Mutating an antibody Fv against a cyclophilin TM1367-like domain

The target is a cyclophilin TM1367-like domain-containing protein from a Rhodospirillaceae bacterium: MSVVVISIDEVIIRVQTLDTRTAMSIMAACPIESTAIKWGEEIYFSTLVLVPREEDSKSIVERGEVAYWPEGKAIAIGFGPTPISREGEIRLASPCNIWGHALDDVGALGAGENGDRVVVQLMTLEHGM

The starting binder is this antibody Fv: VH: EVQLVQSGAEVKKPGESLRISCKGSGYVFTNYIIEWVRQMPGKGLEWMGDIDLFDSVINYSPSFQGHVTISADKSISTAYLQWSSLKASDTAMYYCARGMPLLLGVLDYWGQGTLVTVSS VL: DIVMTQTPLSLPVTPGEPASISCKSSQSLLSEDGDFNLVTWYLQKPGQSPQLLIYWAEFRESGVPDRFSGSGSGTDFTLKISRVEAEDVGVYYCQNTLEAPYTFGQGTKLEIK

Here is the predicted structure of the unmutated complex.
């Protein structure tokens, strides 16, 4: 298991990766630079990572799950209701591959805005955690 | 504020070439899709095609494939629609609109339209 | 290509009265996961560009008055205006947003009697 750091302007979310093809592909593509799009209580951003949909992909996510949207080649983090959510659910626009779990409170992404600079990078263990 | 500003009206003769433009502002242009819609005089809306500004992938309606070219210049946040040889039947209002990657085909902001008139 | 058929094509209404516009698709617009119907509605007011009203059959775009609502499933969809106001005059279009080409209906012209 590895830790990937997603920086969106001043907001930092550490992600503990799963043992999935999506996670491996994202780690291999780091560093990733992009710009954020906000959609309700979801932030997503495009990447050049190309990974097919996994069998266990899902649209309704748990708080802290970090997703990858195959059709949009995008990383997505839902932290609350989106415009298509029902009754307290975190609903993404289409089924996504879950590739990691946030180690930080994703509610901090509420401060994110459209166009914020995104950097995704592997956490180094040179200085410990 | 999101804006799509299109180039001005055109009066052309059959056989002439034409390129019209659509400039986006107030948002990150390369995060979205630009889609083109034709409206012939007194008629409804027709989806012509789109360009994803992140990866430059272009899709055409079968009705317009081979008849128009969609392109973009990301450095100036501008999309283009062009004809190599106009016909009288190309007389129409042409709209560009912004597409959202999460909601394909859904057009949340529209340009003001470019009227193209093709007559002898 | 998916064909979208609107009825009526012309809809005269009295201000304050409700209005209803039907849109039928030549095939199901249900999303692959079965959760949503991918039809979208626009209003083109006289002399203006179209504006988004409702997406995915039922979701109102930000800023659209709550007198507008959408419903339907499969191949049959409806746009309703609970009480028509003068500013609602124009041509209403439904659109297939399931798959490209993202085809439109013929339009329904709403007019004040």
């Amino acid at each position: 298991m590895s830790v990937v750091v997603i920086s969106i302007d001043e907001v930092i979310i550490r992600v503990q990766t799963l043992d999935t093809r999506t996670a491996m592909s994202i780690m291999a593509a780091c560093p990733i630079e992009s710009t954020a799009i906000k959609w309700g209580e979801e932030i997503y951003f495009s990447t050049l990572v190309l990974v097919p949909r996994e069998e266990d992909s899902k649209s309704i996510v748990e708080r802290g799950e970090v997703a990858y949207w195959p059709e949009g080649k995008a990383i997505a983090i839902g932290f609350g209701p989106t415009p298509i959510s029902r009754e307290g659910e975190i609903r993404l626009a289409s089924p996504c591959n879950i590739w990691g779990h946030a180690l930080d409170d994703v509610g901090a992404l509420g401060a994110g805005e459209n166009g914020d600079r995104v950097v995704v990078q592997l956490m180094t263990l040179e200085h410990g955690m | 504020e999101v804006q799509l500003v299109q180039s001005g009206a055109e009066v052309k003769k059959p056989g002439e070439s034409l390129r019209i433009s659509c400039k986006g502002s107030g948002y990150v242009f390369t995060n979205y899709i630009i889609e083109w819609v034709r409206q012939m005089p007194g008629k409804g809306l027709e989806w012509m095609g789109d360009i994803d500004l992140f990866d430059s992938v272009i899709n055409y309606s079968p009705s317009f494939q081979g008849h128009v070219t969609i392109s973009a210049d990301k450095s100036i946040s501008t999309a283009y629609l062009q004809w190599s040889s106009l016909k009288a039947s190309d007389t129409a209002m042409y709209y560009c609109a912004r597409g959202m990657p999460l909601l394909l085909g859904v057009l949340d902001y529209w340009g003001q339209g470019t009227l193209v008139t093709v007559s002898s | 290509d998916i064909v979208m058929t609107q009825t009526p094509l012309s809809l005269p209404v009295t201000p304050g009265e409700p209005a209803s516009i039907s849109c039928k698709s030549s095939q199901s617009l249900l999303s692959e996961d079965g959760d949503f119907n991918l039809v979208t509605w626009y209003l083109q007011k006289p002399g203006q560009s179209p504006q988004l009203l409702i997406y995915w059959a039922e979701f109102r775009e930000s800023g659209v008055p709550d007198r507008f609502s959408g419903s339907g499933s499969g191949t049959d969809f409806t746009l309703k205006i609970s009480r028509v106001e003068a500013e609602d005059v124009g041509v209403y279009y439904c659109q297939n947003t399931l798959e490209a080409p993202y085809t439109f209906g013929q339009g329904t012209k709403l007019e004040i009697k």

Binder residues carry H: for the heavy chain or L: for the light, target residues have no prefix, and numbering runs sequentially along each chain. The heavy chain covers strands bearing I37, W39, Y44, W69 and K73, while the light chain meets loops bearing I84, R86, R91 and P95. All structures and outcomes here are computed, and none has been checked by experiment. Each round mutates the best design so far, called the parent sequence.

Round 1. Is H:P101W/L:F36Q/L:Y55N/L:F59S harmful or helpful to the complex?

Result: Very harmful, by prediction. In the parent sequence, H:P101 rests on W69, L:F36 on I84 and R91, and L:F59 on I84, which L:Y55 also grazes. The variant cannot be placed reliably. Replacing the rings around hydrophobic I84 with polar groups may be responsible, as may the bulky tryptophan.

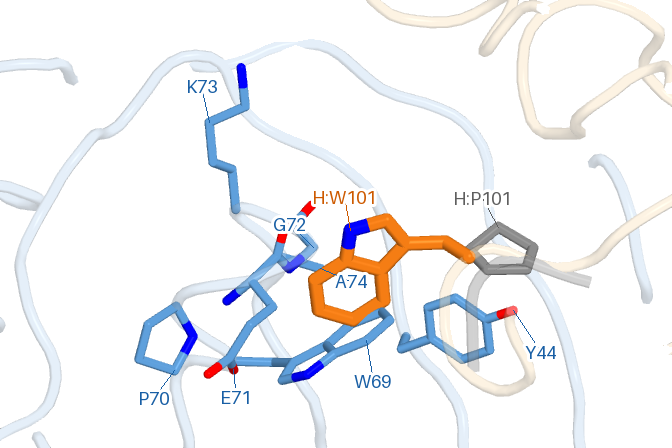
H:P101W is laid onto the earlier pose near Y44 and W69, with the old side chain gray, the new one orange and target residues blue. Only one of the repeated predictions is pictured each time, with dashes for its possible hydrogen bonds; the description keeps to bonds found in a majority of the models.

Round 2. In which direction does H:P101D/L:D33S push binding?

Result: Predicted binding stays about level, and the parent sequence is kept. H:D101 still meets W69 and adds a hydrogen bond to Y44. However, L:S33 lets go of P95, H:F54 leaves T47 and L48, and H:D55 loses its salt bridge to K73. Gain and losses may cancel.

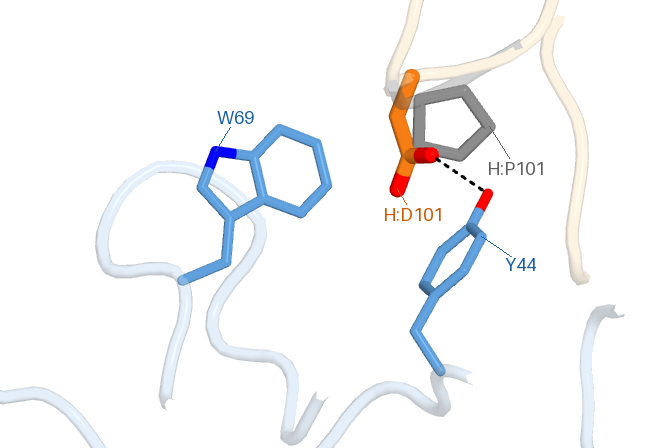
H:P101D is shown with Y44 and W69.

Round 3. What would you anticipate from H:V28T/H:Y32H/H:F54R/L:F59Y?

Result: A steep decline in predicted binding. H:T28 settles against T35, H:H32 still only brushes I37, and L:Y59 reaches P83 as well as I84. H:R54 keeps S46 and hydrogen-bonds to the G72 backbone, but abandons T47 and L48. The salt bridge from L:E58 to R86 also goes, and the new contacts apparently fail to compensate.

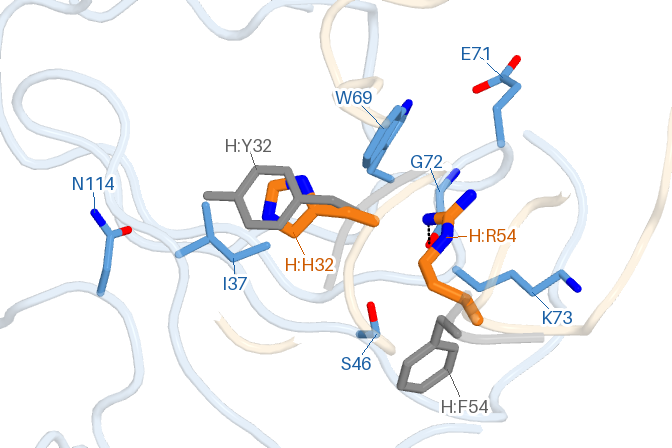
H:F54R and H:Y32H appear with I37, S46 and G72.

Round 4. Which binds more strongly, H:Y32I/H:L102G or the parent sequence?

Result: The parent sequence, by a wide predicted margin. H:Y32 only skims I37 and N114, but H:L102 nestles among W39, Y44, W69 and A93. Glycine would leave that largely aromatic patch unfilled, a likely reason why no dependable pose emerges.

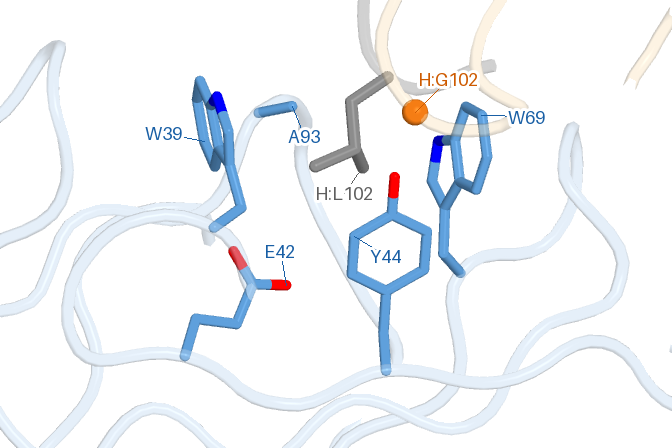
H:L102G is shown among W39, Y44, W69 and A93.

Round 5. How does H:N31L/H:Y32G/H:P101L/L:F59V fare against the target?

Result: Far worse in the prediction, with its placement uncertain. Leucine cannot make the side-chain hydrogen bonds available to H:N31, which bonds to T35. The other mutations alter residues touching I37, W69 and I84, so no single cause stands out.

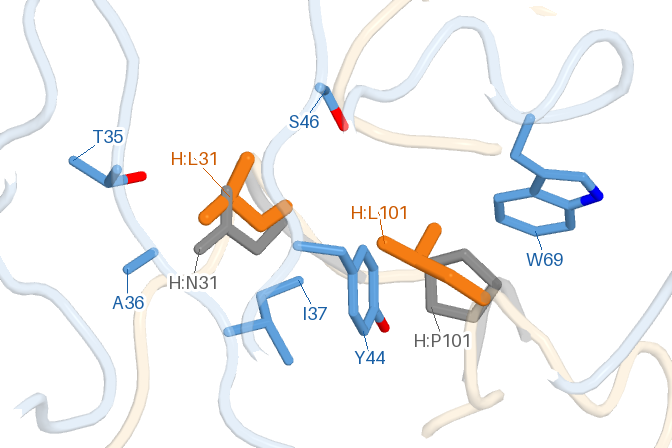
H:N31L and H:P101L are laid onto the earlier pose near T35, I37 and W69.

Round 6. Does H:N31L/L:D35Y help or harm the complex?

Result: It is predicted to harm it greatly, and no convincing pose is found. H:N31 had a hydrogen bond to T35 and L:D35 a salt bridge to R91. Larger, uncharged replacements probably sacrifice both anchors.

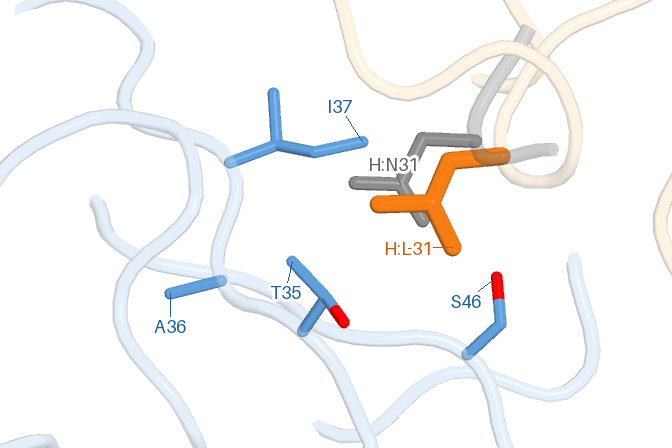
H:N31L is shown beside T35 and I37.

Round 7. Which way does H:L102I/H:L104R move binding?

Result: Upward, by prediction, and this becomes the parent sequence. H:I102 touches W39, Y44, W69 and A93 just as leucine did, and neither side chain at H:104 holds a steady contact. Isoleucine preserves the hydrophobic fit, but the contacts do not explain the gain.

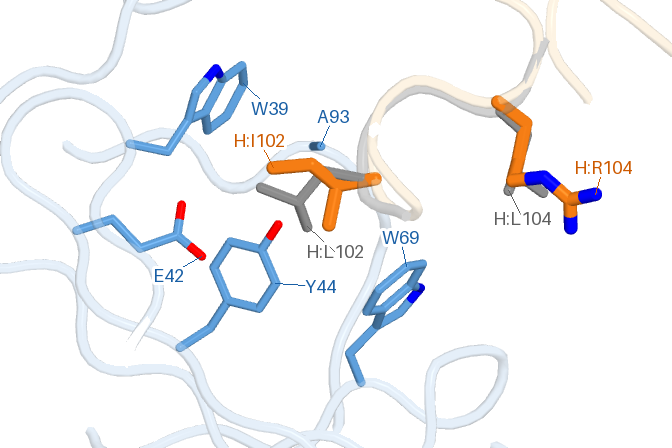
H:L102I and H:L104R appear with W39, Y44, W69 and A93.

Round 8. If you tried L:F36V/L:Y55K, what would you expect?

Result: A large drop in computed binding, without a trustworthy pose. Valine offers less surface than the ring that lay against I84 and R91. Lysine brings a charge to where L:Y55 grazed nonpolar W39, P83 and I84. Either could be costly.

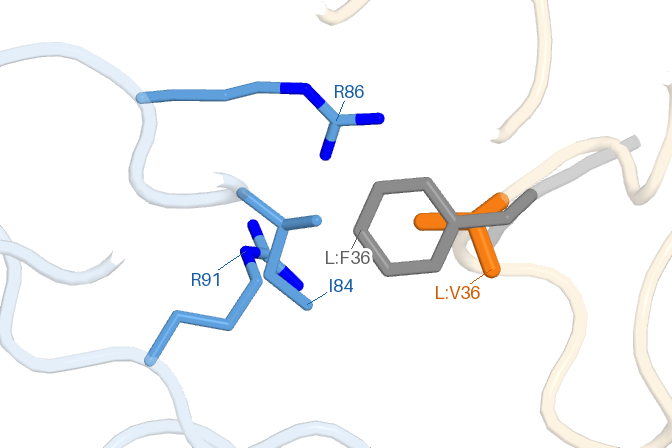
L:F36V is shown with I84, R86 and R91.

Round 9. How does H:L103G/L:D35H rank against the parent sequence?

Result: The parent sequence is predicted to bind much more strongly. Glycine removes the side chain lying on W39, and histidine removes the negative charge paired with R91. Those losses may explain why the variant has no clear placement.

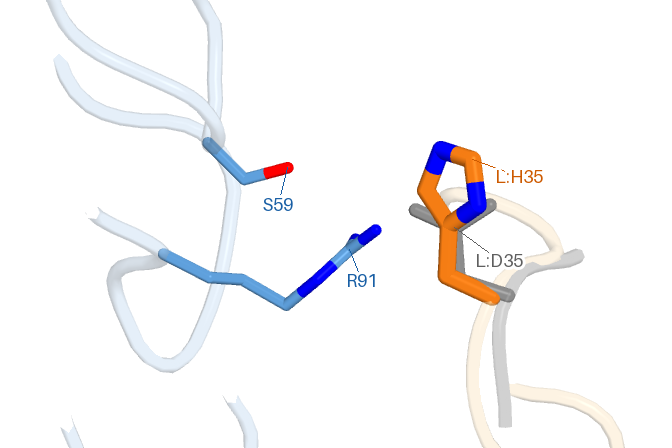
L:D35H is shown near S59 and R91.

Round 10. How does H:M100H/L:E32F/L:A57D fare?

Result: Better, by prediction, and it becomes the parent sequence. Where L:E32 had no steady partner, L:F32 lies against R53 and P95, whose nonpolar portions plausibly suit a ring. H:H100 touches W39 more lightly than methionine did, and L:57 stays out of contact.

The heavy chain also readjusts. H:P101 gains I37 and a backbone hydrogen bond to Y44, H:R104 takes over W69 from H:P101 and H:I102, and H:N31 loses its hydrogen bond to T35. No single mutation can claim the credit.

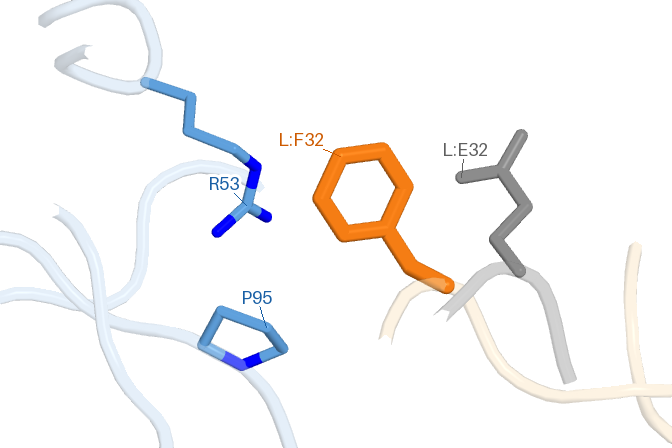
L:E32F is shown with R53 and P95.

Round 11. Is H:D55S/H:H100E/L:F32D helpful or harmful?

Result: Harmful to predicted binding. H:S55 loses the K73 salt bridge, and L:D32 gives up R53 and P95. H:E100 gains a hydrogen bond to Y44, but H:P101 loses its own, along with I37. Renewed packing by H:P101 and H:I102 on W69 seems insufficient to offset this.

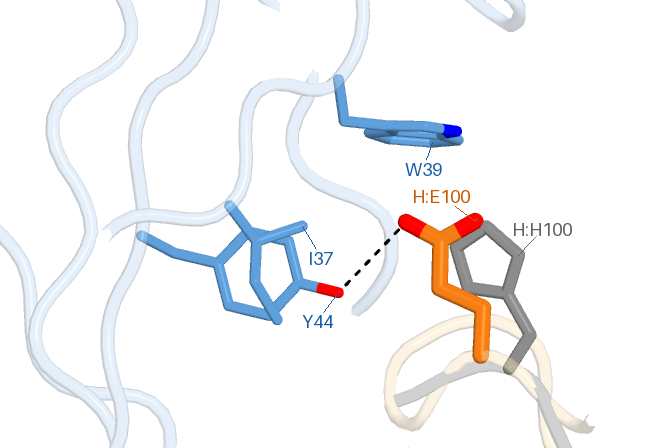
H:H100E appears with I37, W39 and Y44.

Round 12. Where does H:N31T/H:F54L/H:I102N/H:R104N send binding?

Result: Sharply downward in the model, and the pose shifts. H:T31 keeps I37 but loses T35, H:L54 releases S46, T47 and L48, and H:N104 leaves W69. H:N102 meets W39 and A93 but no longer Y44, and the K73 salt bridge breaks. Much of the heavy chain's packing is gone, which probably outweighs the contacts gained elsewhere.

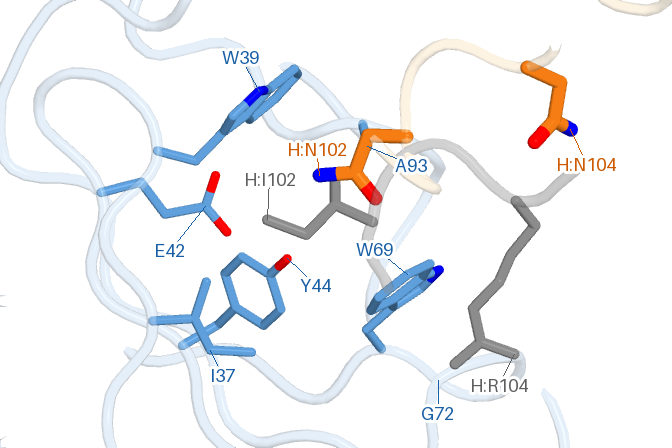
H:I102N and H:R104N appear with W39, Y44, W69 and A93.

Round 13. What outcome would you anticipate for H:D55E/L:F32M/L:D35S/L:F36W?

Result: A severe predicted decline, with no reliable pose. In the parent sequence, H:D55 pairs with K73, L:F32 covers R53 and P95, L:D35 pairs with R91, and L:F36 fits among I84, R86 and R91. Glutamate keeps the charge and methionine the nonpolar character, so suspicion falls more on uncharged serine and bulkier tryptophan.

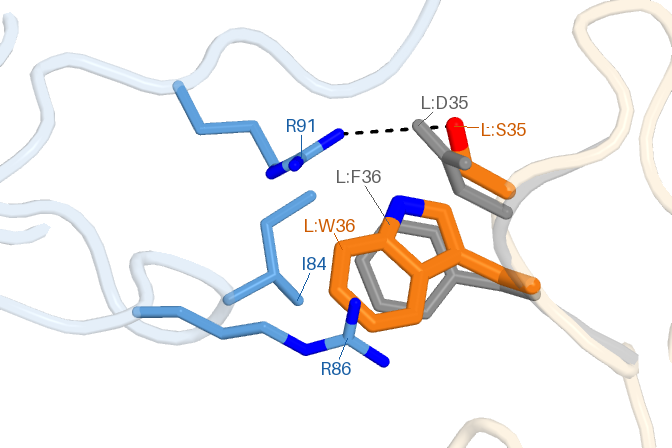
L:F36W and L:D35S are shown with I84, R86 and R91.

Round 14. Between L:D33F/L:D35Y/L:F36W and the parent sequence, which is stronger?

Result: The parent sequence is modelled as far stronger, and the variant's placement is unresolved. L:D33 had a hydrogen bond to S59, and L:D35 held R91 and, through its backbone, R86. Replacing both acids with rings while enlarging L:F36 probably crowds the loop and spoils its charge match with the arginines.

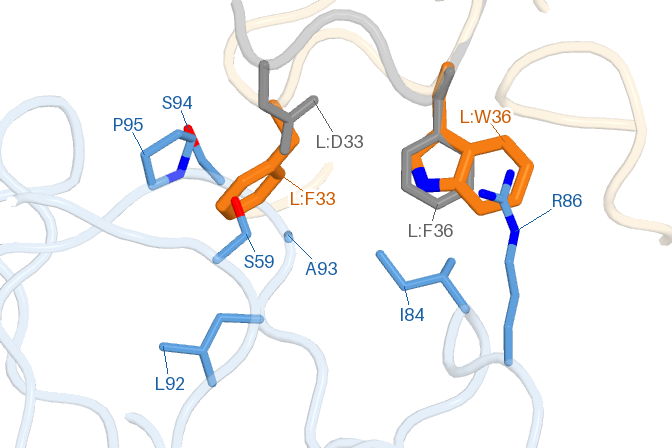
L:F36W and L:D33F are laid onto the earlier pose near S59, I84, R86 and P95.

Round 15. How does H:I34V/H:L107F/L:F32L/L:T97V compare with the parent sequence?

Result: It is predicted to fare better and is carried forward. L:L32 retains R53 and P95, so that contact needs no ring. L:D33 gains a salt bridge to R91, and L:D35 now packs against that arginine too. The other mutated positions have no steady target contact before or after, so any contribution from them is presumably indirect.

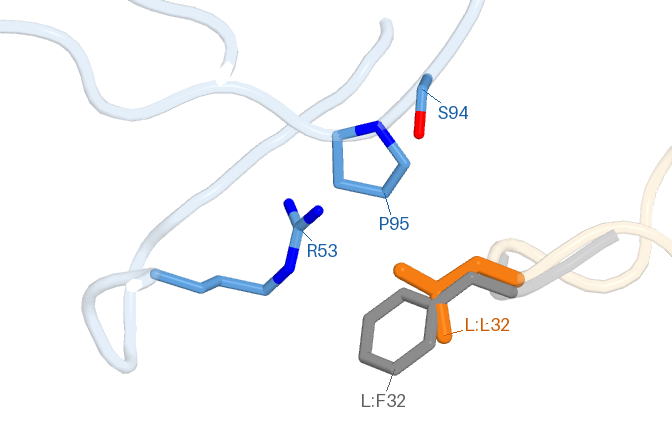
L:F32L is shown beside R53, S94 and P95.

Round 16. Does H:L103R/L:D33W/L:D35E/L:Y55W harm or help the complex?

Result: It does great harm to predicted binding. L:W33 covers R53, S94 and P95 but forfeits the bonds to S59 and R91, while L:W55 presses more firmly on P83 and I84. L:E35 keeps its R91 salt bridge but loses R86, H:R103 leaves W39, and H:P101 loses I37 and Y44. Extra aromatic surface seems a poor exchange for these contacts.

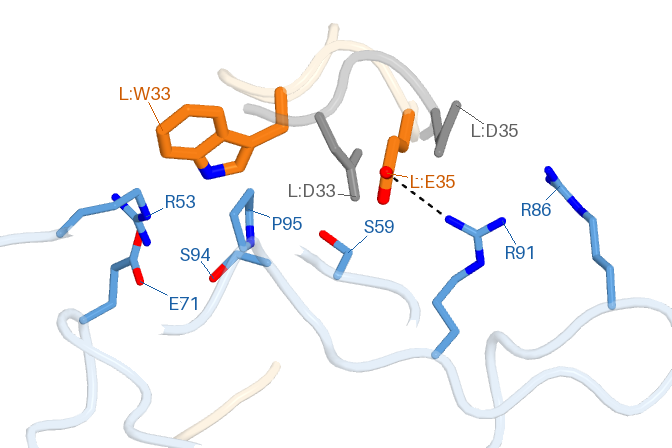
L:D33W and L:D35E appear with R53, S59, R86, R91 and P95.

The best design comes from round 15 and is predicted to bind far better than the start. It carries H:I34V/H:M100H/H:L102I/H:L104R/H:L107F/L:E32L/L:A57D/L:T97V.

Its sequence is: VH: EVQLVQSGAEVKKPGESLRISCKGSGYVFTNYIVEWVRQMPGKGLEWMGDIDLFDSVINYSPSFQGHVTISADKSISTAYLQWSSLKASDTAMYYCARGHPILRGVFDYWGQGTLVTVSS VL: DIVMTQTPLSLPVTPGEPASISCKSSQSLLSLDGDFNLVTWYLQKPGQSPQLLIYWDEFRESGVPDRFSGSGSGTDFTLKISRVEAEDVGVYYCQNVLEAPYTFGQGTKLEIK

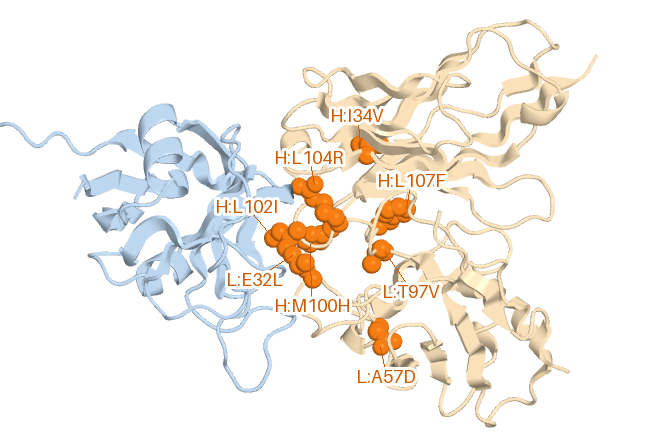
The final complex shows the target in pale blue and the binder in pale orange, with side chains that differ from the start as orange spheres.

What, then, does this target want? On the heavy chain, the predictions favor branched hydrophobic side chains at H:102 and H:103 against the patch around W39 and Y44. Around them, H:P101 offers Y44 a backbone hydrogen bond, H:R104 lies on W69, H:N31 meets T35 and I37, H:F54 spans S46 to L48, and an acid at H:55 faces K73. On the light chain, they favor aspartates at L:33 and L:35 for R91, a nonpolar side chain at L:32 for R53 and P95, and the rings of L:F36, L:W56 and L:F59 around I84.

They disfavor glycine or polar replacements at H:102 and H:103, and large rings in place of those aspartates. Every variant altering H:N31, H:F54, L:D35 or L:F36 is predicted to be much worse, although those mutations always came with others, so the cost of each alone remains an inference.